# Side-chain changes in a minibinder against flagellar assembly factor FliW

The surface this binder covered on FliW, a flagellar assembly factor from Spirochaetales, consisted mostly of strands and loops, with aromatic and aliphatic side chains lying among charged ones. The 63-residue minibinder met it with two helices, a short strand and a loop.

Target sequence: MDSEVNTNEILSDGNKSVLHFPRGLYGFENHTDFILSESEYKPFMWLQSASEKSLSFLTVDPFLFFPDYELDVDDESIKDIGVKDASDVLVISIVTLSSKDNYTHITANLQGPLIINKNNKKGMQIVLPDPRWSTKHDLLQKNDSRSRTC

Starting binder: MTEEEIEKSVEILKEFMQYLVKLGISELGEILNAEIDEDDGESEISVISPELRELMRKFPKSV

This is the structural model for those sequences.
Amino acid sequence: MDSEVNTNEILSDGNKSVLHFPRGLYGFENHTDFILSESEYKPFMWLQSASEKSLSFLTVDPFLFFPDYELDVDDESIKDIGVKDASDVLVISIVTLSSKDNYTHITANLQGPLIINKNNKKGMQIVLPDPRWSTKHDLLQKNDSRSRTC
Amino acid sequence: MTEEEIEKSVEILKEFMQYLVKLGISELGEILNAEIDEDDGESEISVISPELRELMRKFPKSV
Repeated sequence: MDSEVNTNEILSDGNKSVLHFPRGLYGFENHTDFILSESEYKPFMWLQSASEKSLSFLTVDPFLFFPDYELDVDDESIKDIGVKDASDVLVISIVTLSSKDNYTHITANLQGPLIINKNNKKGMQIVLPDPRWSTKHDLLQKNDSRSRTC
Repeated sequence: MTEEEIEKSVEILKEFMQYLVKLGISELGEILNAEIDEDDGESEISVISPELRELMRKFPKSV
């Protein structure tokens, strides 16, 4: 079983899991309870506010698309959600659907991933300091740093 | 999942986004209840309304 085992573990309790984000998400700090559930577009998952139905995100496990992805997280930063060991952690990234000049991109926010403690279902959004990770990382363009900029 | 299956899922989402763009902004604004900026030829969707979720659920998923 791959990294998908971790997401299946949290979702298999009725195909959804209720998560608590004590500080909400950036831009949505007053929304603390979310429901993570399967979508019909595997491997993508829905993250929906429990209190505001108009507030939903499409999310994905970023390691499925970016095997070089690294979370250099200060232990003090994630202490608020009770993480004691890296094996307790589930990581998901918010997905953006975008179009410019008739070109479409599906991107993940690798700079601001959501960290979830699988044991207590508490999560937080963090900001990674490493400049390699952007807020709109194209899911199918793995060698973007080597693209021409001319 | 295989790399091919993952890539197919992303391509389906790209097709869905292209479908939304072809529907036009006025219909998107009513359906999505979301912020879409068309002035620069850009459209971005991160916050997904219940209506958009229903459209995504119904969008054809080909093998």

None of these binders was made or assayed, so every structure and outcome below is a computed prediction. Each design was built from the best one so far, the incumbent, and compared with it. All changes were to the binder.

## 1. Met1Leu

With Met1Leu, the binder was predicted to hold the target about as tightly as the starting design. Methionine, in the N-terminal loop, rested against target Lys42 and Pro43, and leucine did the same, so either hydrophobic side chain apparently served. Met1 stayed.

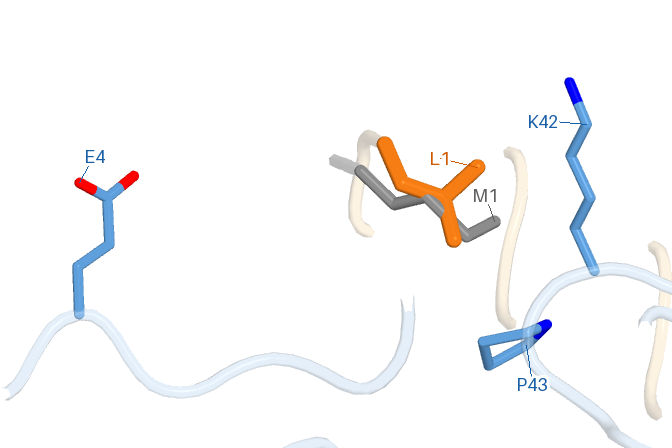
Met1Leu beside target Lys42 and Pro43, with the old side chain gray, the new one orange and target residues blue. These views use one predicted model apiece and draw its polar contacts as dashes; only those that persist from model to model count as bonds in the text.

## 2. Phe59Val

Predicted affinity after Phe59Val showed no real departure from the incumbent. The phenylalanine in helix 3 only grazed target Tyr41, and valine made no lasting target contact, suggesting that the ring had contributed little. The change was dropped.

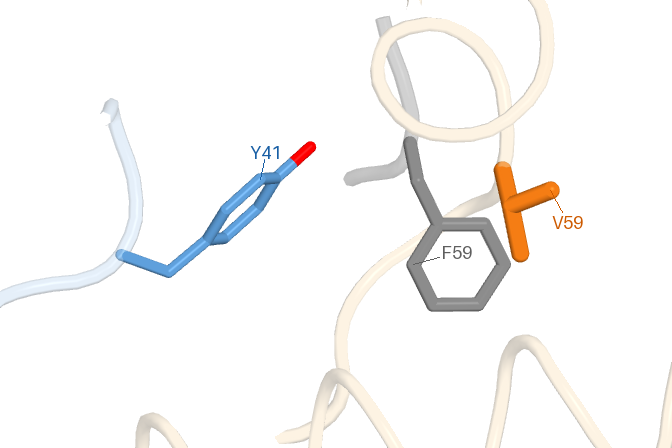
Phe59Val near target Tyr41.

## 3. Lys61Arg

Lys61Arg left the modelled complex about as stable as before. This helix 3 lysine lay against target Glu40 and hydrogen-bonded to its backbone. Arginine lost that bond but touched both Glu40 and Tyr41 of the target, perhaps an even trade. Lys61 was retained.

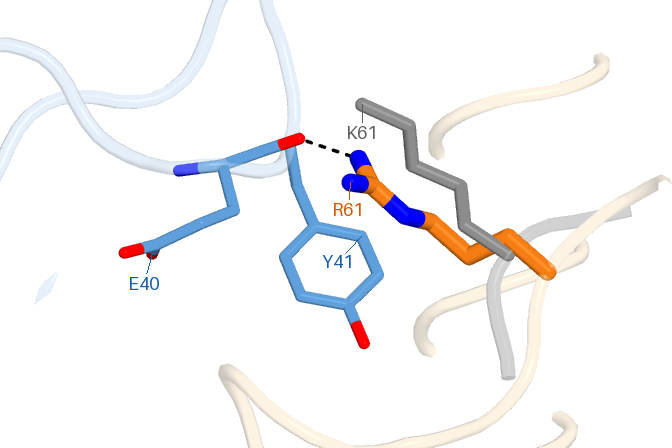
Lys61Arg with target Glu40 and Tyr41.

## 4. Arg53Lys

The Arg53Lys design was expected to bind much like the incumbent. Arginine, in helix 3, leaned on target Trp46 and hydrogen-bonded to target Gln48 and Ser56. Lysine kept all but the Ser56 bond, so a long side chain with a donor at its tip seemed sufficient. Arg53 stayed.

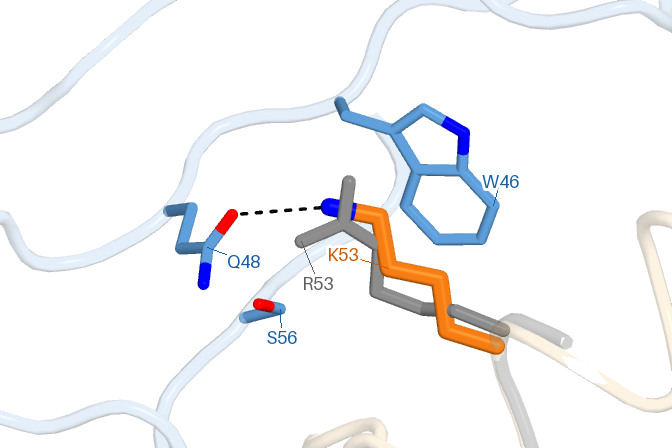
Arg53Lys with target Trp46, Gln48 and Ser56.

## 5. Val10Leu

Computed affinity declined with Val10Leu, and the change was discarded. Valine in helix 1 nestled among target Phe44, Phe65, Ile106, Leu139 and Leu140. The leucine design could not be placed reliably, so its contacts were unknown. This hydrophobic pocket may have had no room for a longer, differently branched side chain.

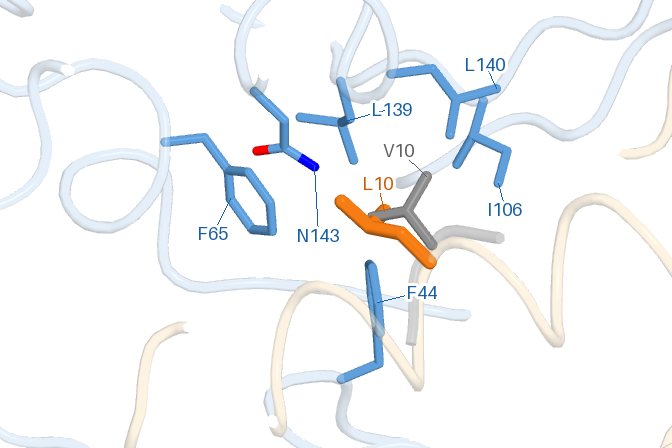
Val10Leu among target Phe44, Phe65, Ile106, Leu139 and Leu140.

## 6. Lys14Ile

Lys14Ile stabilized the predicted complex and was carried forward. Lysine in helix 1 had touched only target Ile106, whereas isoleucine also reached target Thr104. A branched hydrocarbon probably suited this largely nonpolar patch better than a flexible, charged chain. Elsewhere, binder Glu44 swapped its contact with target Ser98 for one with Thr96.

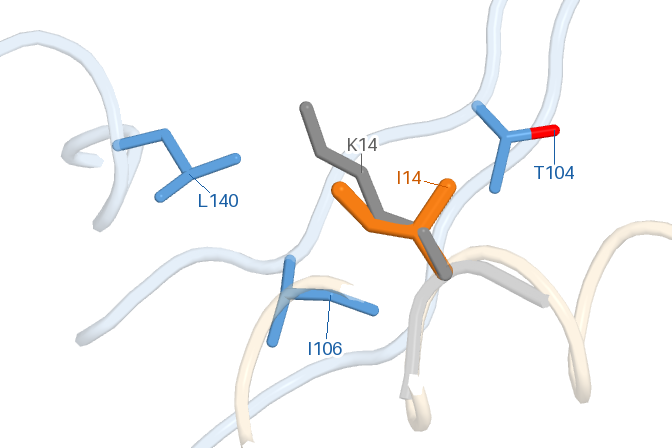
Lys14Ile with target Thr104, Ile106 and Leu140.

## 7. Leu13Phe

With Leu13Phe, the binder was predicted to hold the target far more loosely. Leucine in helix 1 had fitted among target Tyr41, Phe44, Leu58 and Ile106. No trustworthy binding arrangement emerged for phenylalanine, but a broad, rigid ring plausibly overfilled the space. Leu13 stayed.

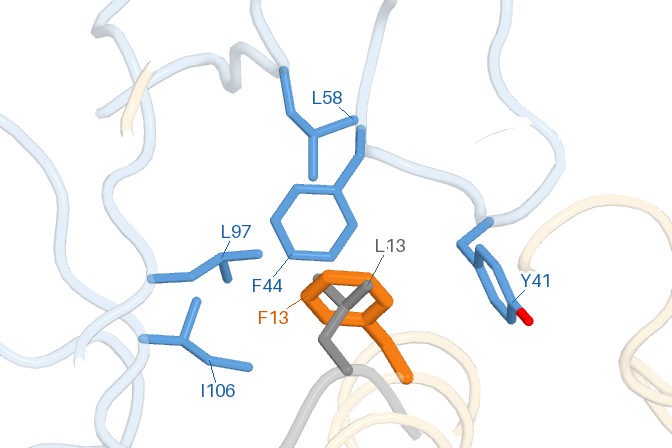
Leu13Phe among target Tyr41, Phe44, Leu58, Leu97 and Ile106.

## 8. Ile48Phe

Predicted affinity improved with Ile48Phe, which joined the incumbent. This loop isoleucine touched target Trp46 and shared a backbone hydrogen bond with target Ser56. Phenylalanine kept both and also lay against target Ser56, Leu58 and Leu97, so the ring may have covered the hydrophobic strand surface more fully.

Nearby, binder Phe16 gained contact with target Leu97, and binder Arg53 gained a hydrogen bond to target Ser56. Binder Ser46 now touched target Thr96 without hydrogen-bonding to it.

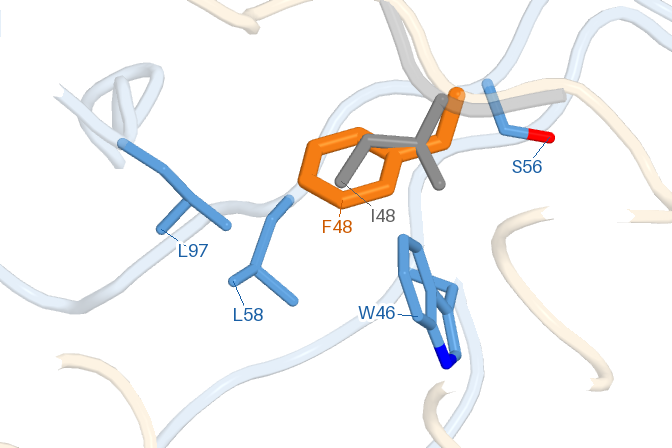
Ile48Phe with target Trp46, Ser56, Leu58 and Leu97.

## 9. Val47Lys

Val47Lys greatly destabilized the modelled complex and was rejected. The loop valine had rested on target Leu55 and Phe57, while lysine reached only Leu55. The binder shifted, separating its Glu7, Val10 and Asp40 from target Leu140, Leu139 and Lys100, respectively. In this background, accommodating a charge beside hydrophobic residues may have disturbed the wider interface.

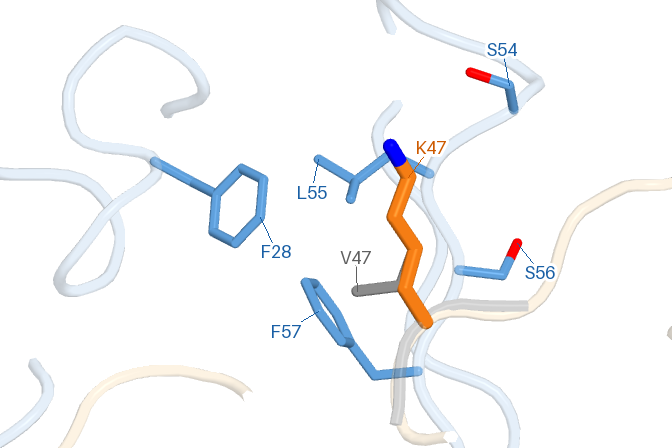
Val47Lys near target Phe28, Leu55 and Phe57.

## 10. Pro60Lys

The Pro60Lys design was expected to bind more tightly and became the incumbent. Proline in helix 3 had made no consistent target contact, but lysine lay along target Glu40 and Tyr41. Binder Leu13 also picked up target Tyr41, although binder Asp40 lost its salt bridge to target Lys100. Longer reach, a positive charge near glutamate and the removal of proline from a helix could all have helped.

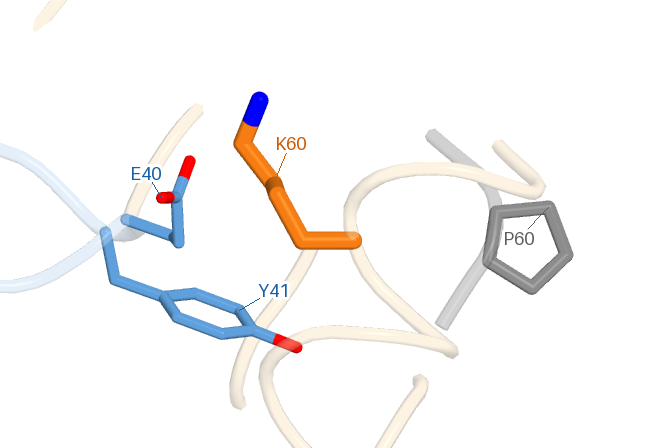
Pro60Lys by target Glu40 and Tyr41, with the old binder overlaid on the new pose.

## 11. Arg57Gln

Computed affinity was essentially unaltered by Arg57Gln. Both helix 3 side chains touched target Glu40, and glutamine added a hydrogen bond to it. That bond may simply have offset the loss of a favorable charge. Arg57 was retained.

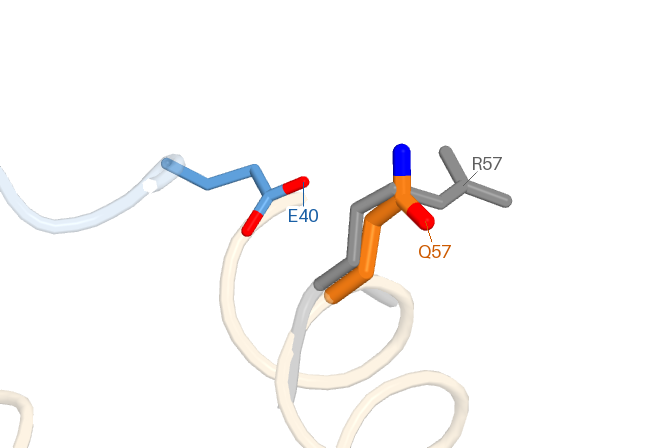
Arg57Gln beside target Glu40.

## 12. Phe48Ile

The reversal Phe48Ile left predicted stability about the same, so Phe48 stayed. Isoleucine kept target Trp46 and the backbone bond to target Ser56 but lost Leu58 and Leu97. Neighbors may have compensated: binder Ser46 hydrogen-bonded to target Thr96, and binder Val47 and Pro50 reached target Phe28 and Ser54, respectively. The ring's earlier advantage thus seemed to depend on context.

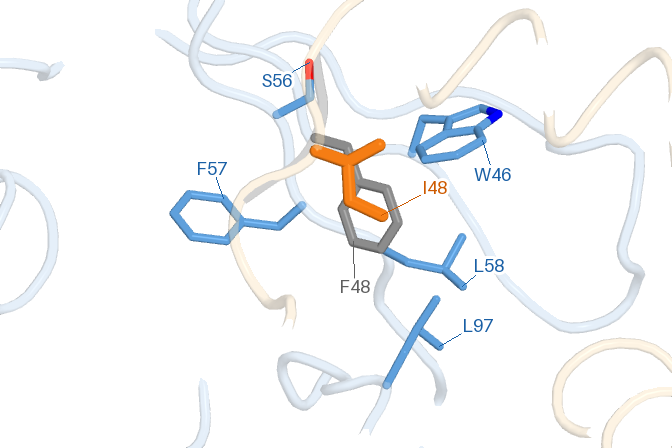
Phe48Ile with target Trp46, Ser56, Leu58 and Leu97.

## 13. Leu13Met

With Leu13Met, the binder was predicted to bind much like the incumbent, which stood. Methionine preserved leucine's contacts with target Tyr41, Phe44, Leu58 and Ile106. Its flexible chain presumably adapted to a pocket that had not accepted phenylalanine.

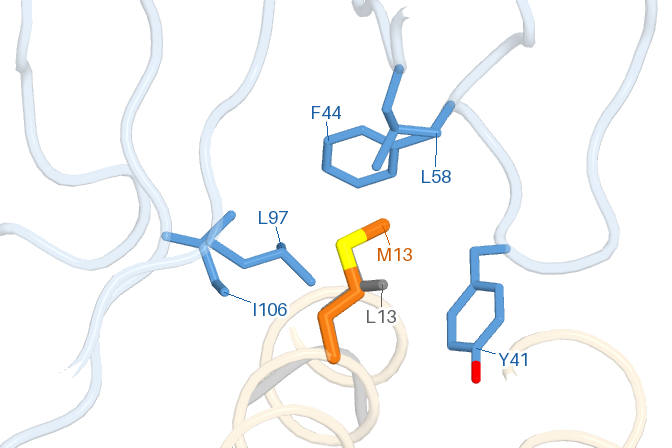
Leu13Met among target Tyr41, Phe44, Leu58 and Ile106.

## 14. Arg53Tyr

Predicted affinity fell with Arg53Tyr, and arginine stayed. Tyrosine still leaned on target Trp46 but lost the hydrogen bonds to target Gln48 and Ser56. Since lysine had kept the Gln48 bond and been tolerated, the position seemed to need some polar anchoring as well as contact with the tryptophan.

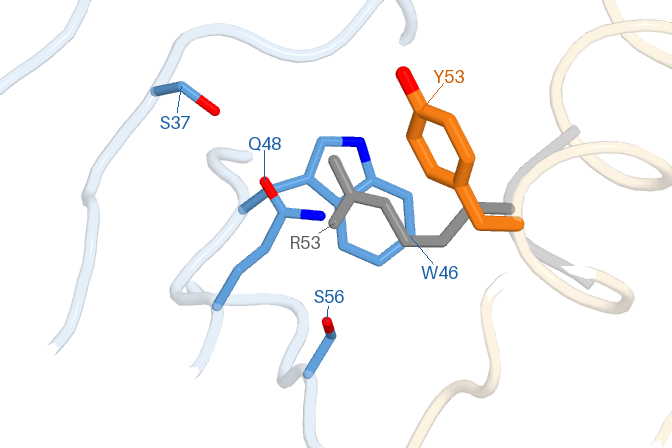
Arg53Tyr with target Trp46, Gln48 and Ser56.

## 15. Ser9Asn + Leu32Tyr

Ser9Asn + Leu32Tyr stabilized the modelled complex, and both changes were carried forward. In helix 1, asparagine kept serine's hydrogen bond to the backbone of target Lys42 and added contact with target Tyr41. Position 32, in helix 2, had no persistent target contact before or after.

Binder Ile14 and Met56 gained target Leu140 and Leu58, respectively, while binder Val10 lost target Ile106 and Leu139. Asparagine's extra reach may have helped, but neither change was tried alone, so the credit belonged to the pair.

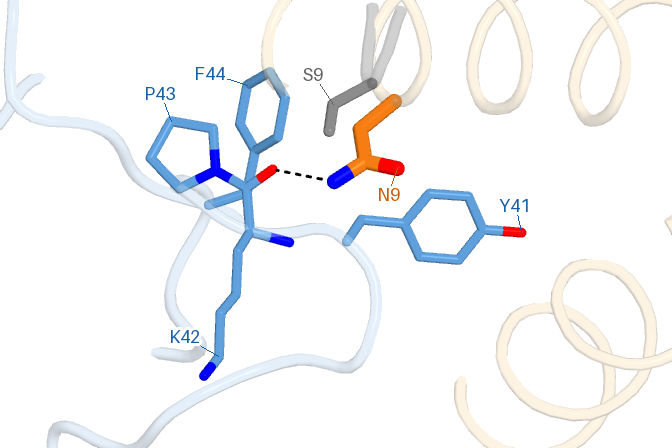
Ser9Asn beside target Tyr41, Lys42, Pro43 and Phe44.

## 16. Ala34Leu

The Ala34Leu design was expected to bind more loosely and was dropped. Neither residue at this loop position engaged the target, so direct contacts did not explain the result. Binder Ile14 and Met56 lost their new contacts with target Leu140 and Leu58, hinting that the extra bulk acted through the binder's own fold.

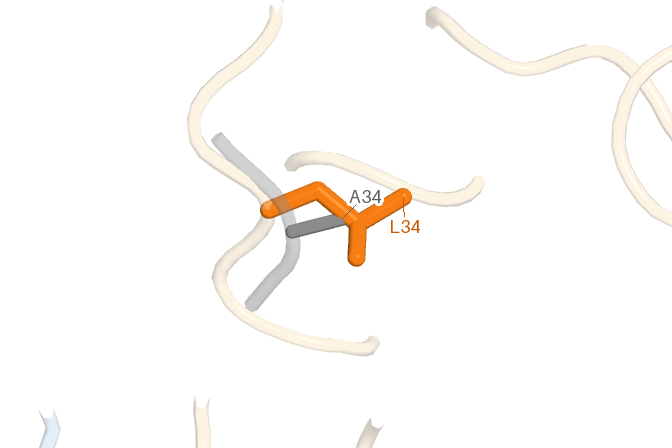
Ala34Leu, with no target residue near enough to draw.

## 17. Val47Lys

On this second attempt, Val47Lys gave a computed affinity close to the incumbent's. Lysine now kept both of valine's partners, target Leu55 and Phe57, and added target Phe28, presumably using its hydrocarbon stem. Some contacts elsewhere lapsed, including the bond from binder Arg53 to target Gln48. The large penalty in design 9 evidently depended on the surrounding sequence. Val47 stayed.

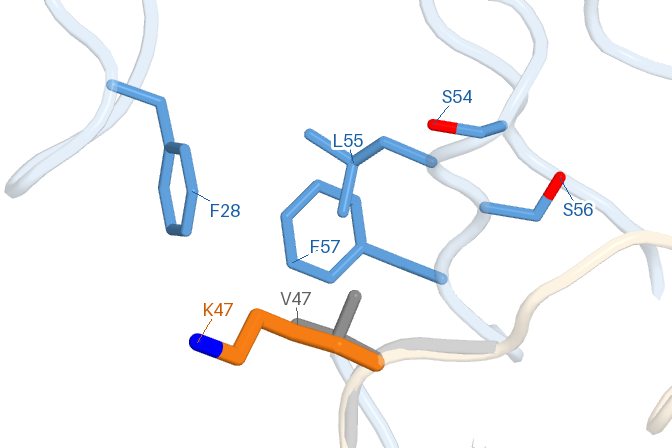
Val47Lys with target Phe28, Leu55 and Phe57.

## 18. Lys60Arg

Lys60Arg left the complex's predicted stability essentially unchanged, and lysine was retained. Both residues lay against target Glu40 and Tyr41 and hydrogen-bonded to that tyrosine through their own backbone. Arginine added a bond to the backbone of target Glu40, while binder Asn9 lost contact with target Tyr41. Either long, basic side chain appeared adequate.

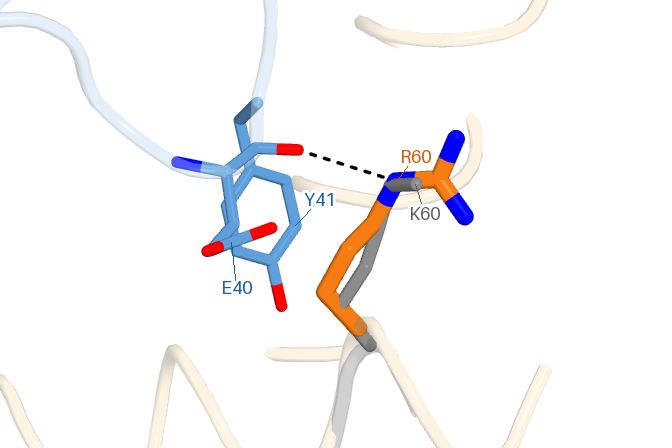
Lys60Arg with target Glu40 and Tyr41.

## 19. Asn9Tyr

With Asn9Tyr, the binder was predicted to hold the target about as well as the incumbent. Tyrosine gave up the hydrogen bond to the backbone of target Lys42 but spread over target Tyr41, Lys42 and Pro43, and binder Val10 regained target Ile106 and Leu139. Broader contact may have balanced the missing bond. Asn9 stayed.

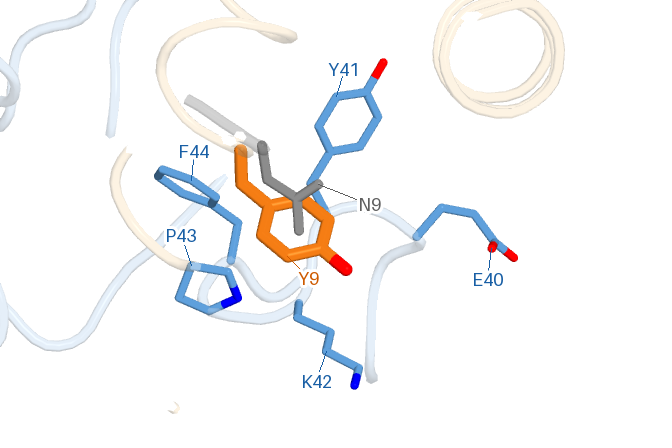
Asn9Tyr beside target Tyr41, Lys42 and Pro43.

## The best design and what FliW wanted

Design 15 was the best overall, with far better predicted binding than the start. It carried Ser9Asn + Lys14Ile + Leu32Tyr + Ile48Phe + Pro60Lys.

Final binder: MTEEEIEKNVEILIEFMQYLVKLGISELGEIYNAEIDEDDGESEISVFSPELRELMRKFKKSV

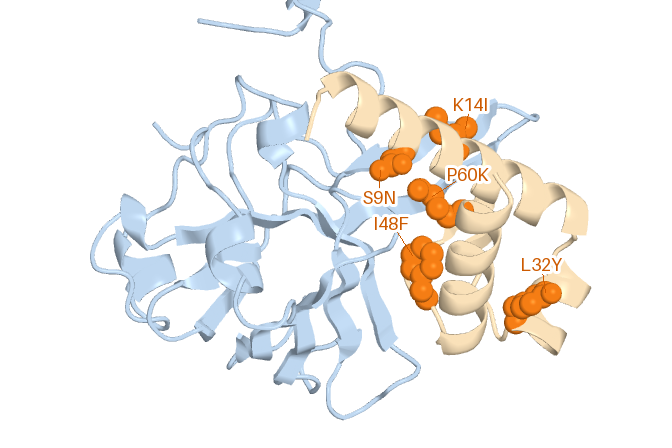
The whole final complex, with the target pale blue, the binder pale orange and side chains that differ from the start as orange spheres.

The predictions favored a closely fitted hydrophobic face on binder helix 1, set against target Phe44, Leu58, Phe65 and Ile106. That meant valine at position 10, leucine or methionine at 13, and isoleucine over lysine at 14. Position 9 accepted asparagine or tyrosine, with Tyr32 present in both cases.

Binder Ser43, Ile45 and Phe48 formed backbone hydrogen bonds with target Ser99, Leu97 and Ser56, respectively. Valine was the safer choice at binder position 47, and phenylalanine suited 48, although isoleucine later matched it. In helix 3, the predictions favored arginine or lysine at 53, hydrogen-bonding beside target Trp46, and a long, basic residue at 60 against target Glu40 and Tyr41.

The changes to avoid, by these predictions, were leucine at binder position 10, phenylalanine at 13, tyrosine at 53, proline at 60 and, even away from the interface, leucine in place of Ala34.